# Fitting a helical minibinder to an acyl carrier protein

Our starting design was an 85-residue minibinder that laid two helices and an N-terminal loop against its target, an acyl carrier protein from Nocardiopsis.

The target sequence: MESSGAEIAQTTHDEELIKRIAGILAGFTTESDVEITASTGLFDDLGLDSTNILEMLVEIEAEMGLEFDTEELEHGHFETVASLAGFISALQAE

The starting binder: QKYKKYSYTEEDKAEIKRLIRKFIKEFRKERERKIEEIAEEAGSDGDREEYEREVRKFLNEFLLDELLKKLAEIKKEIRRRRRQQ

Computed backbone of the complex, before any changes:
């Protein structure tokens, strides 16, 4: 079953967002040869702690021109790169 | 329609980063001290290294909410300062 063109374009946007997030995360991990993908766990796989998450959020806001509503952020949003990308994608939708 | 309306200036972004990094530096020192104190008080009864790992995991998850609140406080203060200038 072939997907519609709109579905493919949406998937490409999410993949680009994941790449941008992964690039930012590379600056916070001590594991220099770990490949960061959508399923990568921020805590379990990259070994980040809560302070790294805070630094990451500030960097993402600066790079992407976003302002997170931190009251809406929950631990589940930081389980994987995909979870975070999903939250950011929802913020960018109008 | 909601969209991002309050993009911080480059100066504000730099100040937020500076304040957050300063806070994180002090927070990490205090967190490590606290973990060591808790593990020391409990370590005589078991595997201290495993206990420290469990305490660190719990605190890491618990403290994220507190750190997010701190970030919100810093952003609010920066906005307040700019409005008063």
């Amino acid at each position: 079953m072939e997907s519609s063109g709109a579905e493919i374009a949406q998937t490409t946007h999410d993949e680009e967002l994941i790449k941008r997030i992964a690039g930012i995360l590379a600056g916070f991990t001590t594991e220099s040869d770990v490949e960061i993908t959508a399923s990568t766990g921020l805590f379990d796989d990259l070994g980040l702690d809560s302070t790294n998450i805070l630094e990451m959020l500030v960097e993402i806001e600066a790079e992407m021109g976003l302002e997170f509503d931190t009251e809406e952020l929950e631990h589940g949003h930081f389980e994987t790169v995909a979870s975070l990308a999903g939250f950011i994608s929802a913020l960018q939708a109008e | 329609q909601k969209y991002k309306k309050y993009s911080y200036t480059e100066e504000d972004k730099a100040e937020i980063k500076r304040l957050i990094r300063k806070f994180i530096k002090e927070f990490r020192k205090e967190r490590e001290r606290k973990i060591e104190e808790i593990a020391e008080e409990a370590g005589s009864d078991g595997d201290r290294e495993e206990y420290e790992r469990e305490v660190r995991k719990f605190l890491n998850e618990f403290l994220l909410d507190e750190l997010l609140k701190k970030l919100a406080e810093i952003k609010k203060e920066i906005r307040r300062r700019r409005r008063q200038q």

Every structure and every shift in binding here was computed, and none was checked by experiment.

In the middle of the interface, binder Ile20, Ile24, Leu67 and Leu71 gathered around target Leu54, with Thr51 and Val58 on either side. Around them, binder Lys17, Arg28, Arg31, Lys75 and Arg79 formed salt bridges with target Glu59, Glu55, Asp49, Glu61 and Glu67, respectively. This design was our first running best.

## Trial 1

We began with p.Lys2Glu + p.Ile20Tyr. Lys2, in the loop, grazed target Glu94, while Ile20, in the first helix, rested on target Leu54 and Val58. The variant ranked far worse and was dropped. It could not be placed reliably on the target, so we can only infer that tyrosine was too bulky for that hydrophobic site.

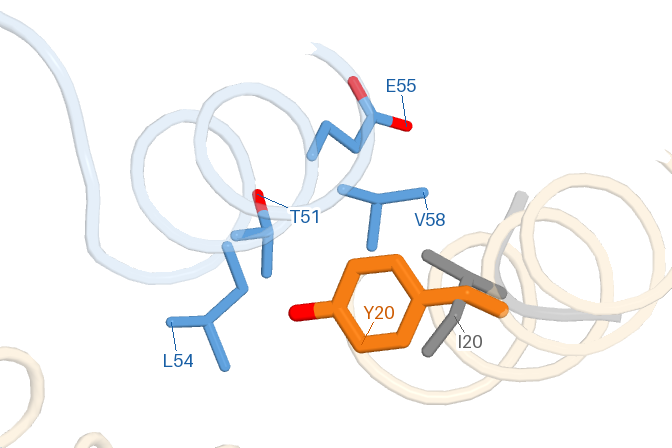
Here is p.Ile20Tyr beside target Thr51, Leu54, Glu55 and Val58, with the old side chain gray, the new one orange and target residues blue. Dashes in these pictures mark polar contacts in a single prediction; only those that persist from model to model count as bonds in the text.

## Trial 2

Next came p.Tyr6Gly + p.Arg21Lys. Loop residue Tyr6 brushed target Glu67, and first-helix Arg21 brushed target Glu55 and Glu59. The ranking hardly moved, so the starting design stayed. Gly6 made no lasting contact, and Lys21 just reached Glu55. A few contacts disappeared elsewhere, apparently at little cost.

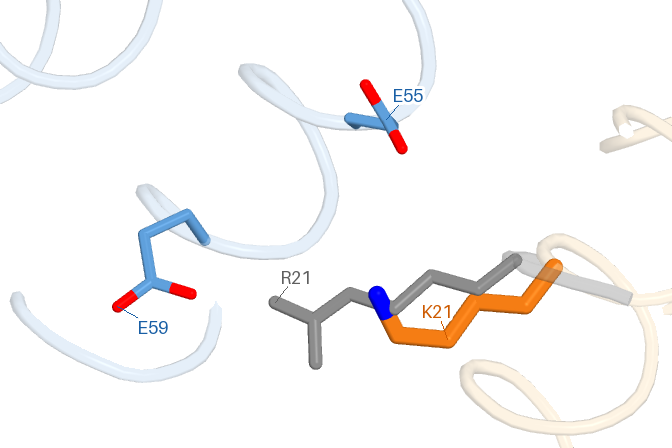
The mutation p.Arg21Lys is shown with target Glu55 and Glu59.

## Trial 3

The second helix received p.Asn60Asp + p.Leu64Phe. Asn60 lay against target Asp49 and hydrogen-bonded to Ser50; Leu64 touched target Ser50, Ile53, His75 and Phe78. The pair was predicted to stabilize the complex and became the running best.

Asp60 kept the hydrogen bonds and added one from its own backbone to Ser50, despite the nearby negative charge of Asp49. Phe64 settled against target Glu74, His75 and Phe78. Either the extra bond or the aromatic packing could explain the gain.

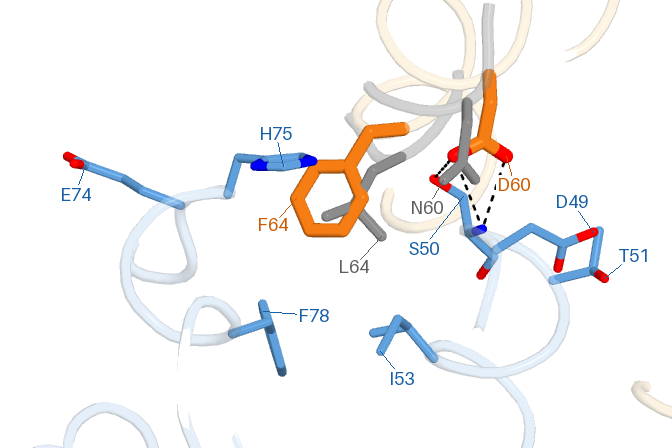
Target Asp49, Ser50, His75 and Phe78 surround p.Asn60Asp + p.Leu64Phe.

## Trial 4

With p.Gln1Asn + p.Lys4Arg, we moved to two loop residues that had no regular partner on the target. The design ranked about level with the running best and was not kept. Asn1 skimmed target Glu94, and Arg4 made a backbone-to-backbone hydrogen bond with target Glu67, an interaction that requires no particular side chain.

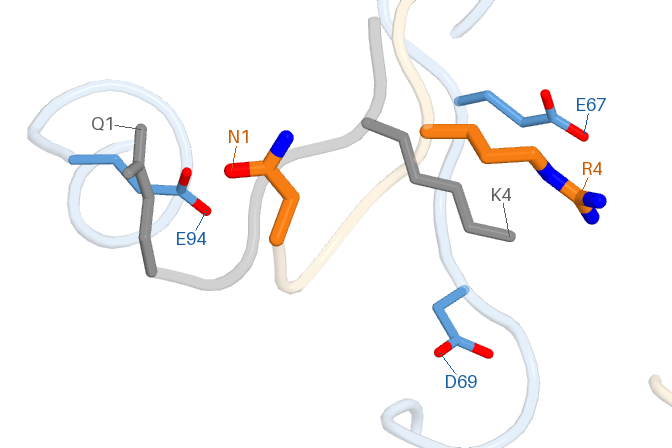
This view shows p.Gln1Asn + p.Lys4Arg with target Glu67, Asp69 and Glu94.

## Trial 5

Three second-helix residues changed in p.Asp60His + p.Leu71Ile + p.Arg79Lys. Asp60 had hydrogen-bonded to target Ser50, Leu71 covered target Leu54 and Val58, and Arg79 paired with target Glu67. The prediction was a large destabilization.

Lys79 preserved the salt bridge. His60 reached target Phe43 but lost one bond to Ser50, Ile71 lost Val58, and binder Ile20 and Ile24 slipped off Leu54. Positions 60 and 71 were thus the likelier causes.

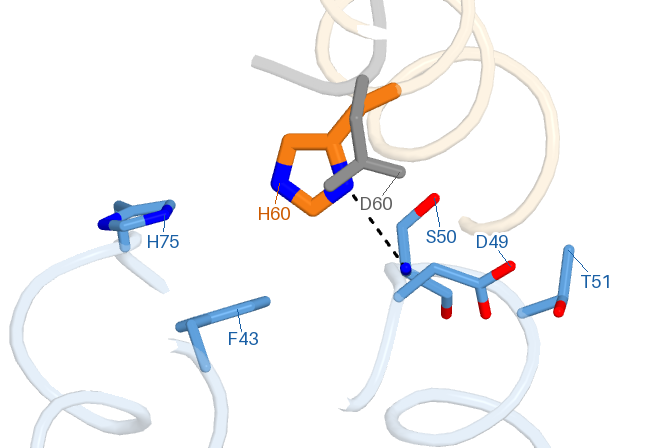
The mutation p.Asp60His appears among target Phe43, Asp49, Ser50 and His75.

## Trial 6

In p.Ser7His + p.Phe27Ser, the loop serine had no persistent contact, while Phe27, in the first helix, leaned on target Thr51. This design ranked far below the running best. Neither new residue engaged the target, and binder Ile24 left target Leu54. Serine probably could not replace the ring's cover over Thr51.

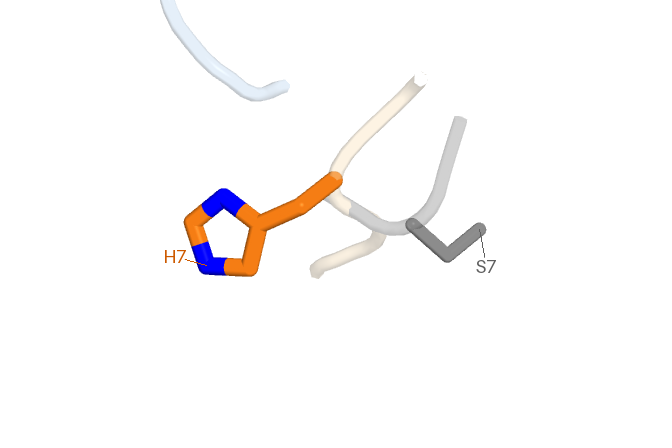
For p.Ser7His, the old binder is overlaid on the new pose, with no target residue near enough to draw.

## Trial 7

Then came p.Lys4Asp + p.Leu67Phe. Lys4 had no settled partner, whereas second-helix Leu67 sat on target Ser50, Thr51 and Leu54. Together the mutations were predicted to destabilize the complex. Phe67 held the first two contacts but lost Leu54, and binder Arg28 lost its salt bridge to target Glu55. The larger ring may have shifted how the helices sat.

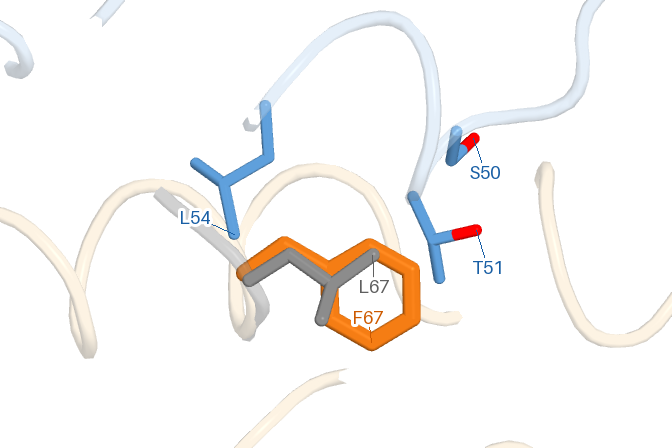
Target Ser50, Thr51 and Leu54 are drawn around p.Leu67Phe.

## Trial 8

Each helix gained an asparagine in p.Arg31Asn + p.Phe64Asn. Arg31 had formed a salt bridge with target Asp49, and Phe64 had lain against target Glu74, His75 and Phe78. The result ranked much worse. Asn31 fell out of contact, and Asn64 offered only a hydrogen bond to target Ser50, probably poor compensation for a charge pair and a broad nonpolar surface.

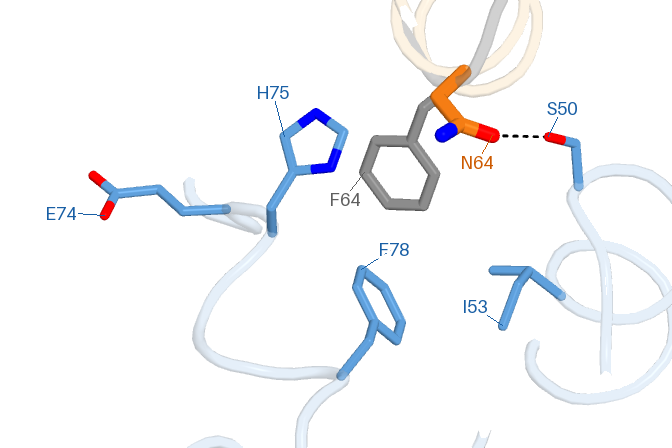
Here p.Phe64Asn is seen with target Ser50, Ile53, Glu74, His75 and Phe78.

## Trial 9

This trial combined p.Tyr8Lys + p.Lys17Arg + p.Asp60Asn. Loop residue Tyr8 hydrogen-bonded to target Glu67, first-helix Lys17 met target Val58 and Glu59, and Asp60 held target Ser50. The set was predicted to destabilize the complex strongly.

Arg17 retained its salt bridge to Glu59, but Lys8 found no partner and Asn60 kept only the bond to the backbone of Ser50, along with its packing against Asp49. The losses at positions 8 and 60 seemed the more plausible explanation.

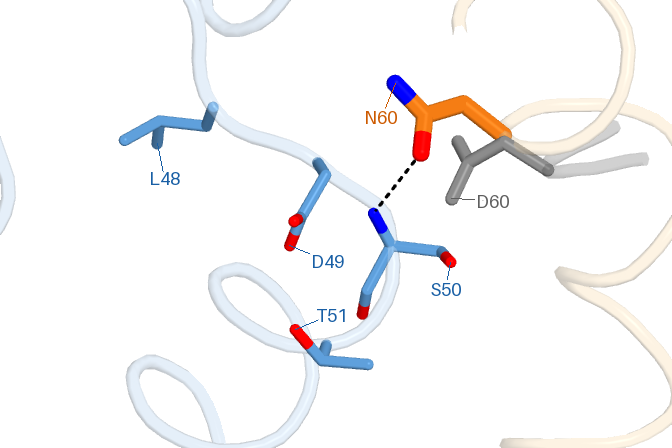
The mutation p.Asp60Asn sits beside target Leu48, Asp49, Ser50 and Thr51.

## Trial 10

Two aromatic residues changed in p.Tyr3Phe + p.Phe27Gly. Tyr3, in the loop, touched target Glu94, and Phe27 covered target Thr51. The variant ranked far worse. Phe3 found target Leu66 and Leu91, but Gly27 made no contact and binder Tyr8 let go of target Glu67. Glycine both removes packing and tends to weaken helices, which cast suspicion on position 27 again.

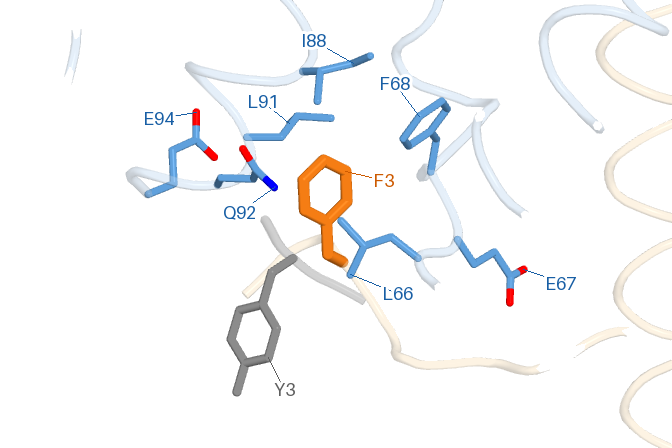
This close-up shows p.Tyr3Phe near target Leu66, Leu91 and Glu94.

## Trial 11

The first helix took p.Lys13Trp + p.Ile16Tyr. Lys13 had hydrogen-bonded to the backbone of target Ala62, and Ile16 touched target Val58. The design ranked worse than the running best.

Trp13 lay on target Glu61 and Ala62, while Tyr16 kept Val58 and hydrogen-bonded to Glu61. However, binder Ile20 and Ile24 both lost target Leu54. The large rings may have propped the helix away from the hydrophobic center.

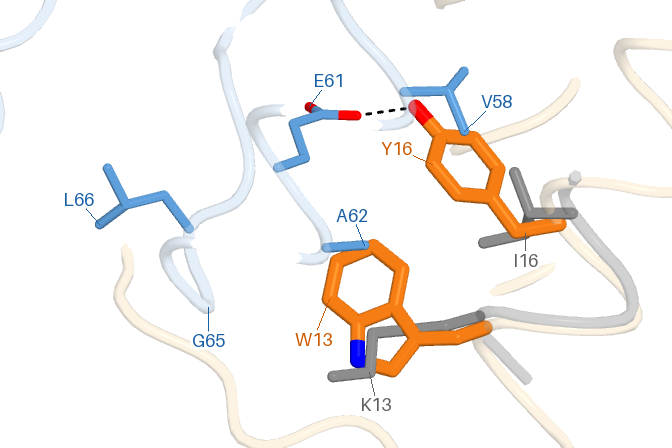
Target Val58, Glu61 and Ala62 accompany p.Lys13Trp + p.Ile16Tyr.

## Trial 12

Back on the second helix, we had p.Leu71Phe + p.Lys75Ser. Leu71 contacted target Leu54 and Val58, and Lys75 paired with target Glu61. A large destabilization was predicted.

Phe71 actually extended its reach to target Leu57, Glu61 and Phe68, but Ser75 scarcely met Glu61. Losing the salt bridge may have outweighed the added packing, although neither mutation was tested alone.

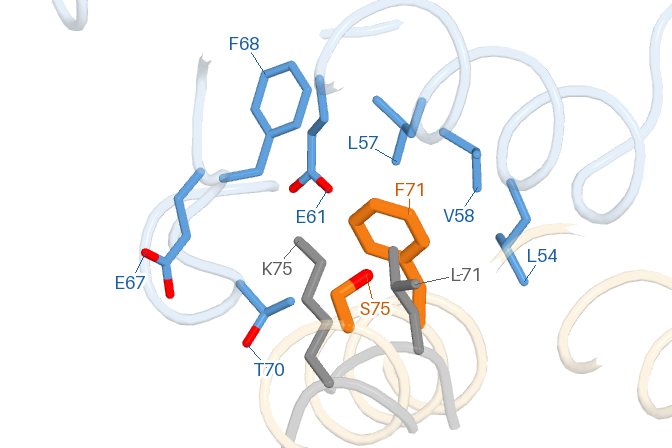
The pair p.Leu71Phe + p.Lys75Ser faces target Leu54, Leu57, Val58, Glu61 and Phe68.

## Trial 13

Next was p.Lys4Tyr + p.Tyr6Thr + p.Phe64Met. In the running best, Lys4 was unengaged, Tyr6 rested on target Leu66, and Phe64 met target Glu74, His75 and Phe78. This combination ranked worse.

Tyr4 grazed target Gly65, and Thr6 lay against it. Met64 turned toward target Phe43, Ser50 and Ile53, and binder Asp60 lost the bond from its backbone to Ser50. A flexible chain perhaps suited this site less well than a flat ring.

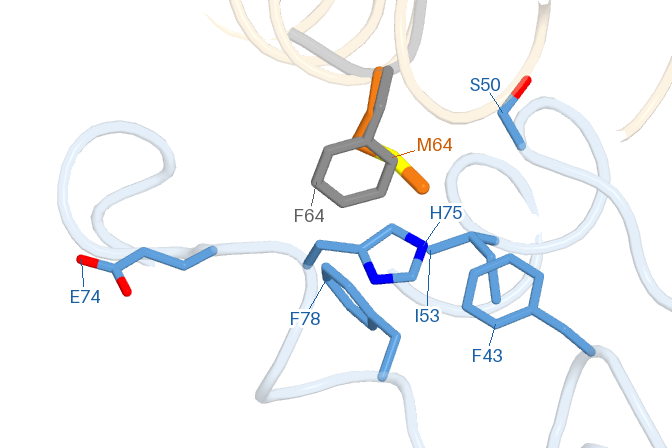
Here is p.Phe64Met amid target Phe43, Ser50, Ile53, His75 and Phe78.

## Trial 14

The mutations were p.Tyr3Met + p.Leu67Asp + p.Leu68Gln. Tyr3 touched target Glu94; on the second helix, Leu67 covered target Ser50, Thr51 and Leu54, and Leu68 met target Leu73. The design ranked far worse, with no trustworthy model of the complex. Burying charged or polar groups costs them their water, so the two leucine replacements were the likely trouble.

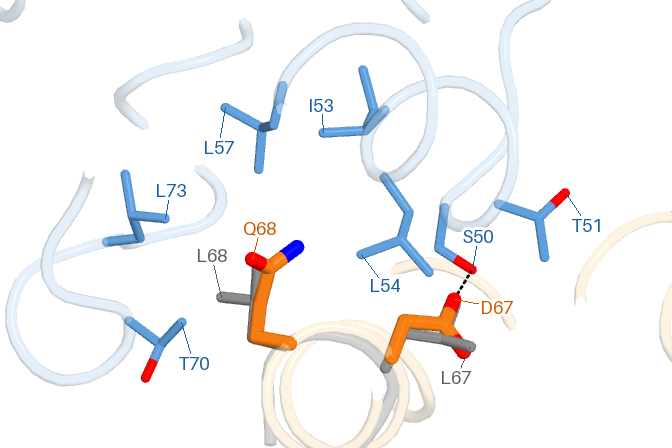
The pair p.Leu67Asp + p.Leu68Gln is drawn with target Ser50, Thr51, Leu54 and Leu73.

## Trial 15

In p.Lys4Asn + p.Lys5Tyr + p.Phe23Tyr, loop residue Lys5 had brushed target Glu67, while Lys4 and first-helix Phe23 had no consistent contact. Predicted stability was essentially unchanged, and the running best stood. Asn4 grazed Glu67, Tyr5 grazed target Gly65 and Glu67, and Tyr23 stayed clear. Such light contacts presumably mattered little.

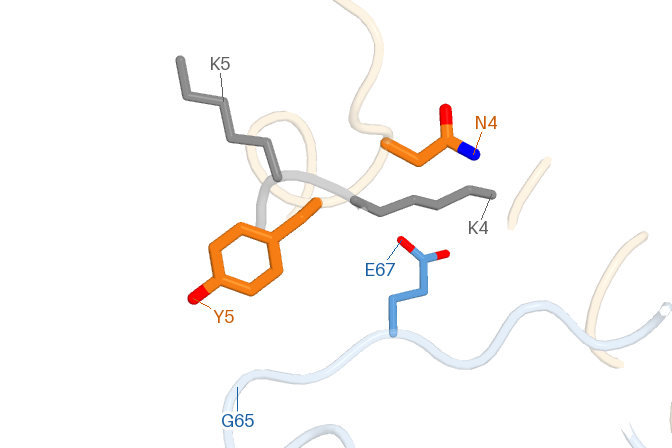
With the old binder overlaid on the new pose, p.Lys4Asn + p.Lys5Tyr appears near target Gly65 and Glu67.

## Trial 16

Both helices changed in p.Phe27Ser + p.Leu71Asn. Phe27 had covered target Thr51, and Leu71 target Leu54 and Val58. The pair was predicted to destabilize the complex severely. No dependable arrangement emerged, so there were no new contacts to inspect. Small polar residues probably left too little hydrophobic surface to seat the helices.

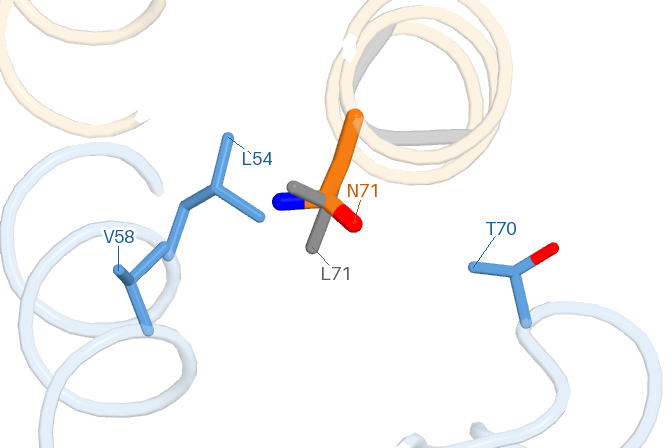
Target Leu54, Val58 and Thr70 frame p.Leu71Asn.

## Trial 17

We then came to p.Lys13His + p.Lys17Arg + p.Leu71Phe. Lys13 bonded to the backbone of target Ala62, Lys17 met target Val58 and Glu59, and Leu71 sat on target Leu54 and Val58. The trio ranked better and was carried forward as the running best.

His13 nestled against target Val58, Glu59 and Ala62 and hydrogen-bonded to Glu59, with which Arg17 kept a salt bridge. Phe71 spread across target Leu54, Leu57, Val58 and Glu61, and binder Tyr6 gained a backbone hydrogen bond with target Gly65. Unlike in trial 12, the ring arrived with binder Lys75 intact. Broader packing with the charge pairs preserved may have helped, though no single mutation could take the credit.

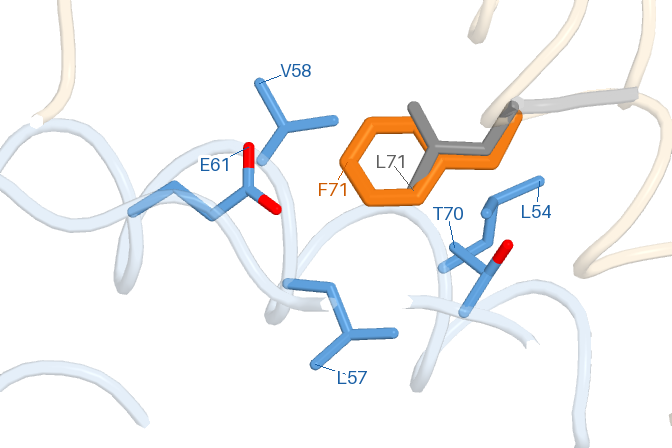
The mutation p.Leu71Phe is shown against target Leu54, Leu57, Val58 and Glu61.

## Trial 18

That design received p.Tyr6Leu + p.Arg17Glu + p.Asp60Asn. Tyr6 now lay against target Glu61, Ala62, Gly65 and Leu66, Arg17 paired with target Glu59, and Asp60 held target Ser50. The variant ranked far worse and was discarded.

Leu6 merely skimmed target Glu67. Glu17 touched target Val58 but lost the salt bridge, binder His13 left Glu59, and Asn60 gave up part of the bonding to Ser50. All three mutations could have contributed, with Glu17 plausibly repelled by the acidic surface.

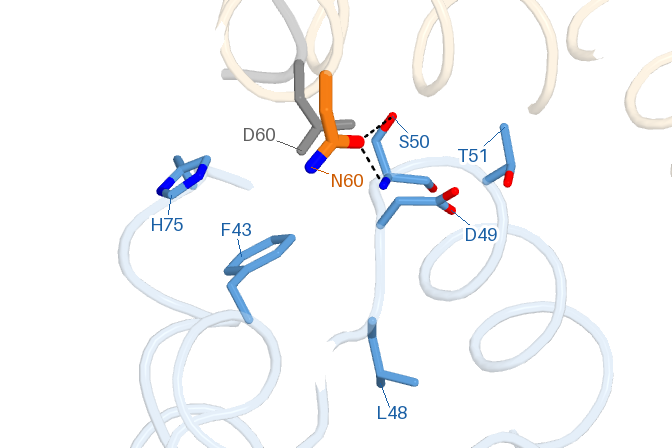
This view places p.Asp60Asn among target Phe43, Asp49, Ser50 and Thr51.

## What this target wants from a binder

The overall best design came from trial 17 and ranked far better than the start. It carried p.Lys13His + p.Lys17Arg + p.Asn60Asp + p.Leu64Phe + p.Leu71Phe, and its interface was predicted with confidence.

Its sequence: QKYKKYSYTEEDHAEIRRLIRKFIKEFRKERERKIEEIAEEAGSDGDREEYEREVRKFLDEFLFDELLKKFAEIKKEIRRRRRQQ

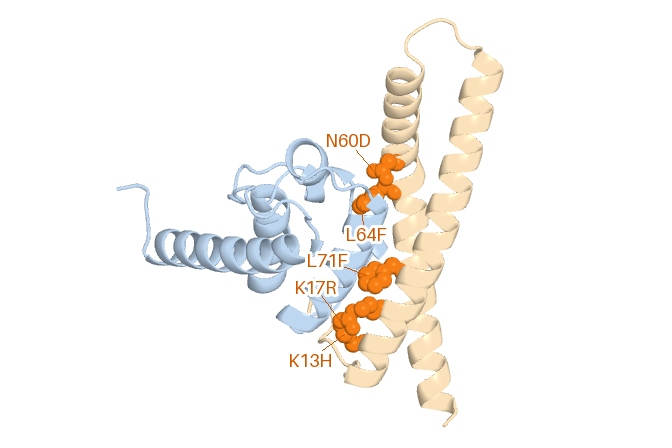
The whole final complex is shown with the target pale blue, the binder pale orange and the side chains that differ from the start as orange spheres.

Because mutations always came in groups, the lessons for single positions remained inferences. The predictions favored a hydrophobic center over target Thr51, Leu54 and Val58, built from binder isoleucines at 16, 20 and 24, leucine at 67, and phenylalanines at 27 and 71. Beside it, they favored Leu68 against target Leu73, an aromatic ring at 64 against target His75 and Phe78, and aspartate at 60 bonding to target Ser50.

Around the acidic rim, they favored positive side chains at binder positions 17, 31, 75 and 79, with His13 and Tyr8 supplying hydrogen bonds. Positions 1, 4 and 5 tolerated some changes, while Tyr6 became closely engaged in the best design. The things to avoid, on these predictions, were small or polar residues in the hydrophobic center, bulky rings at 16, 20 or 67, and removing or reversing the positive charges that faced the target's acids.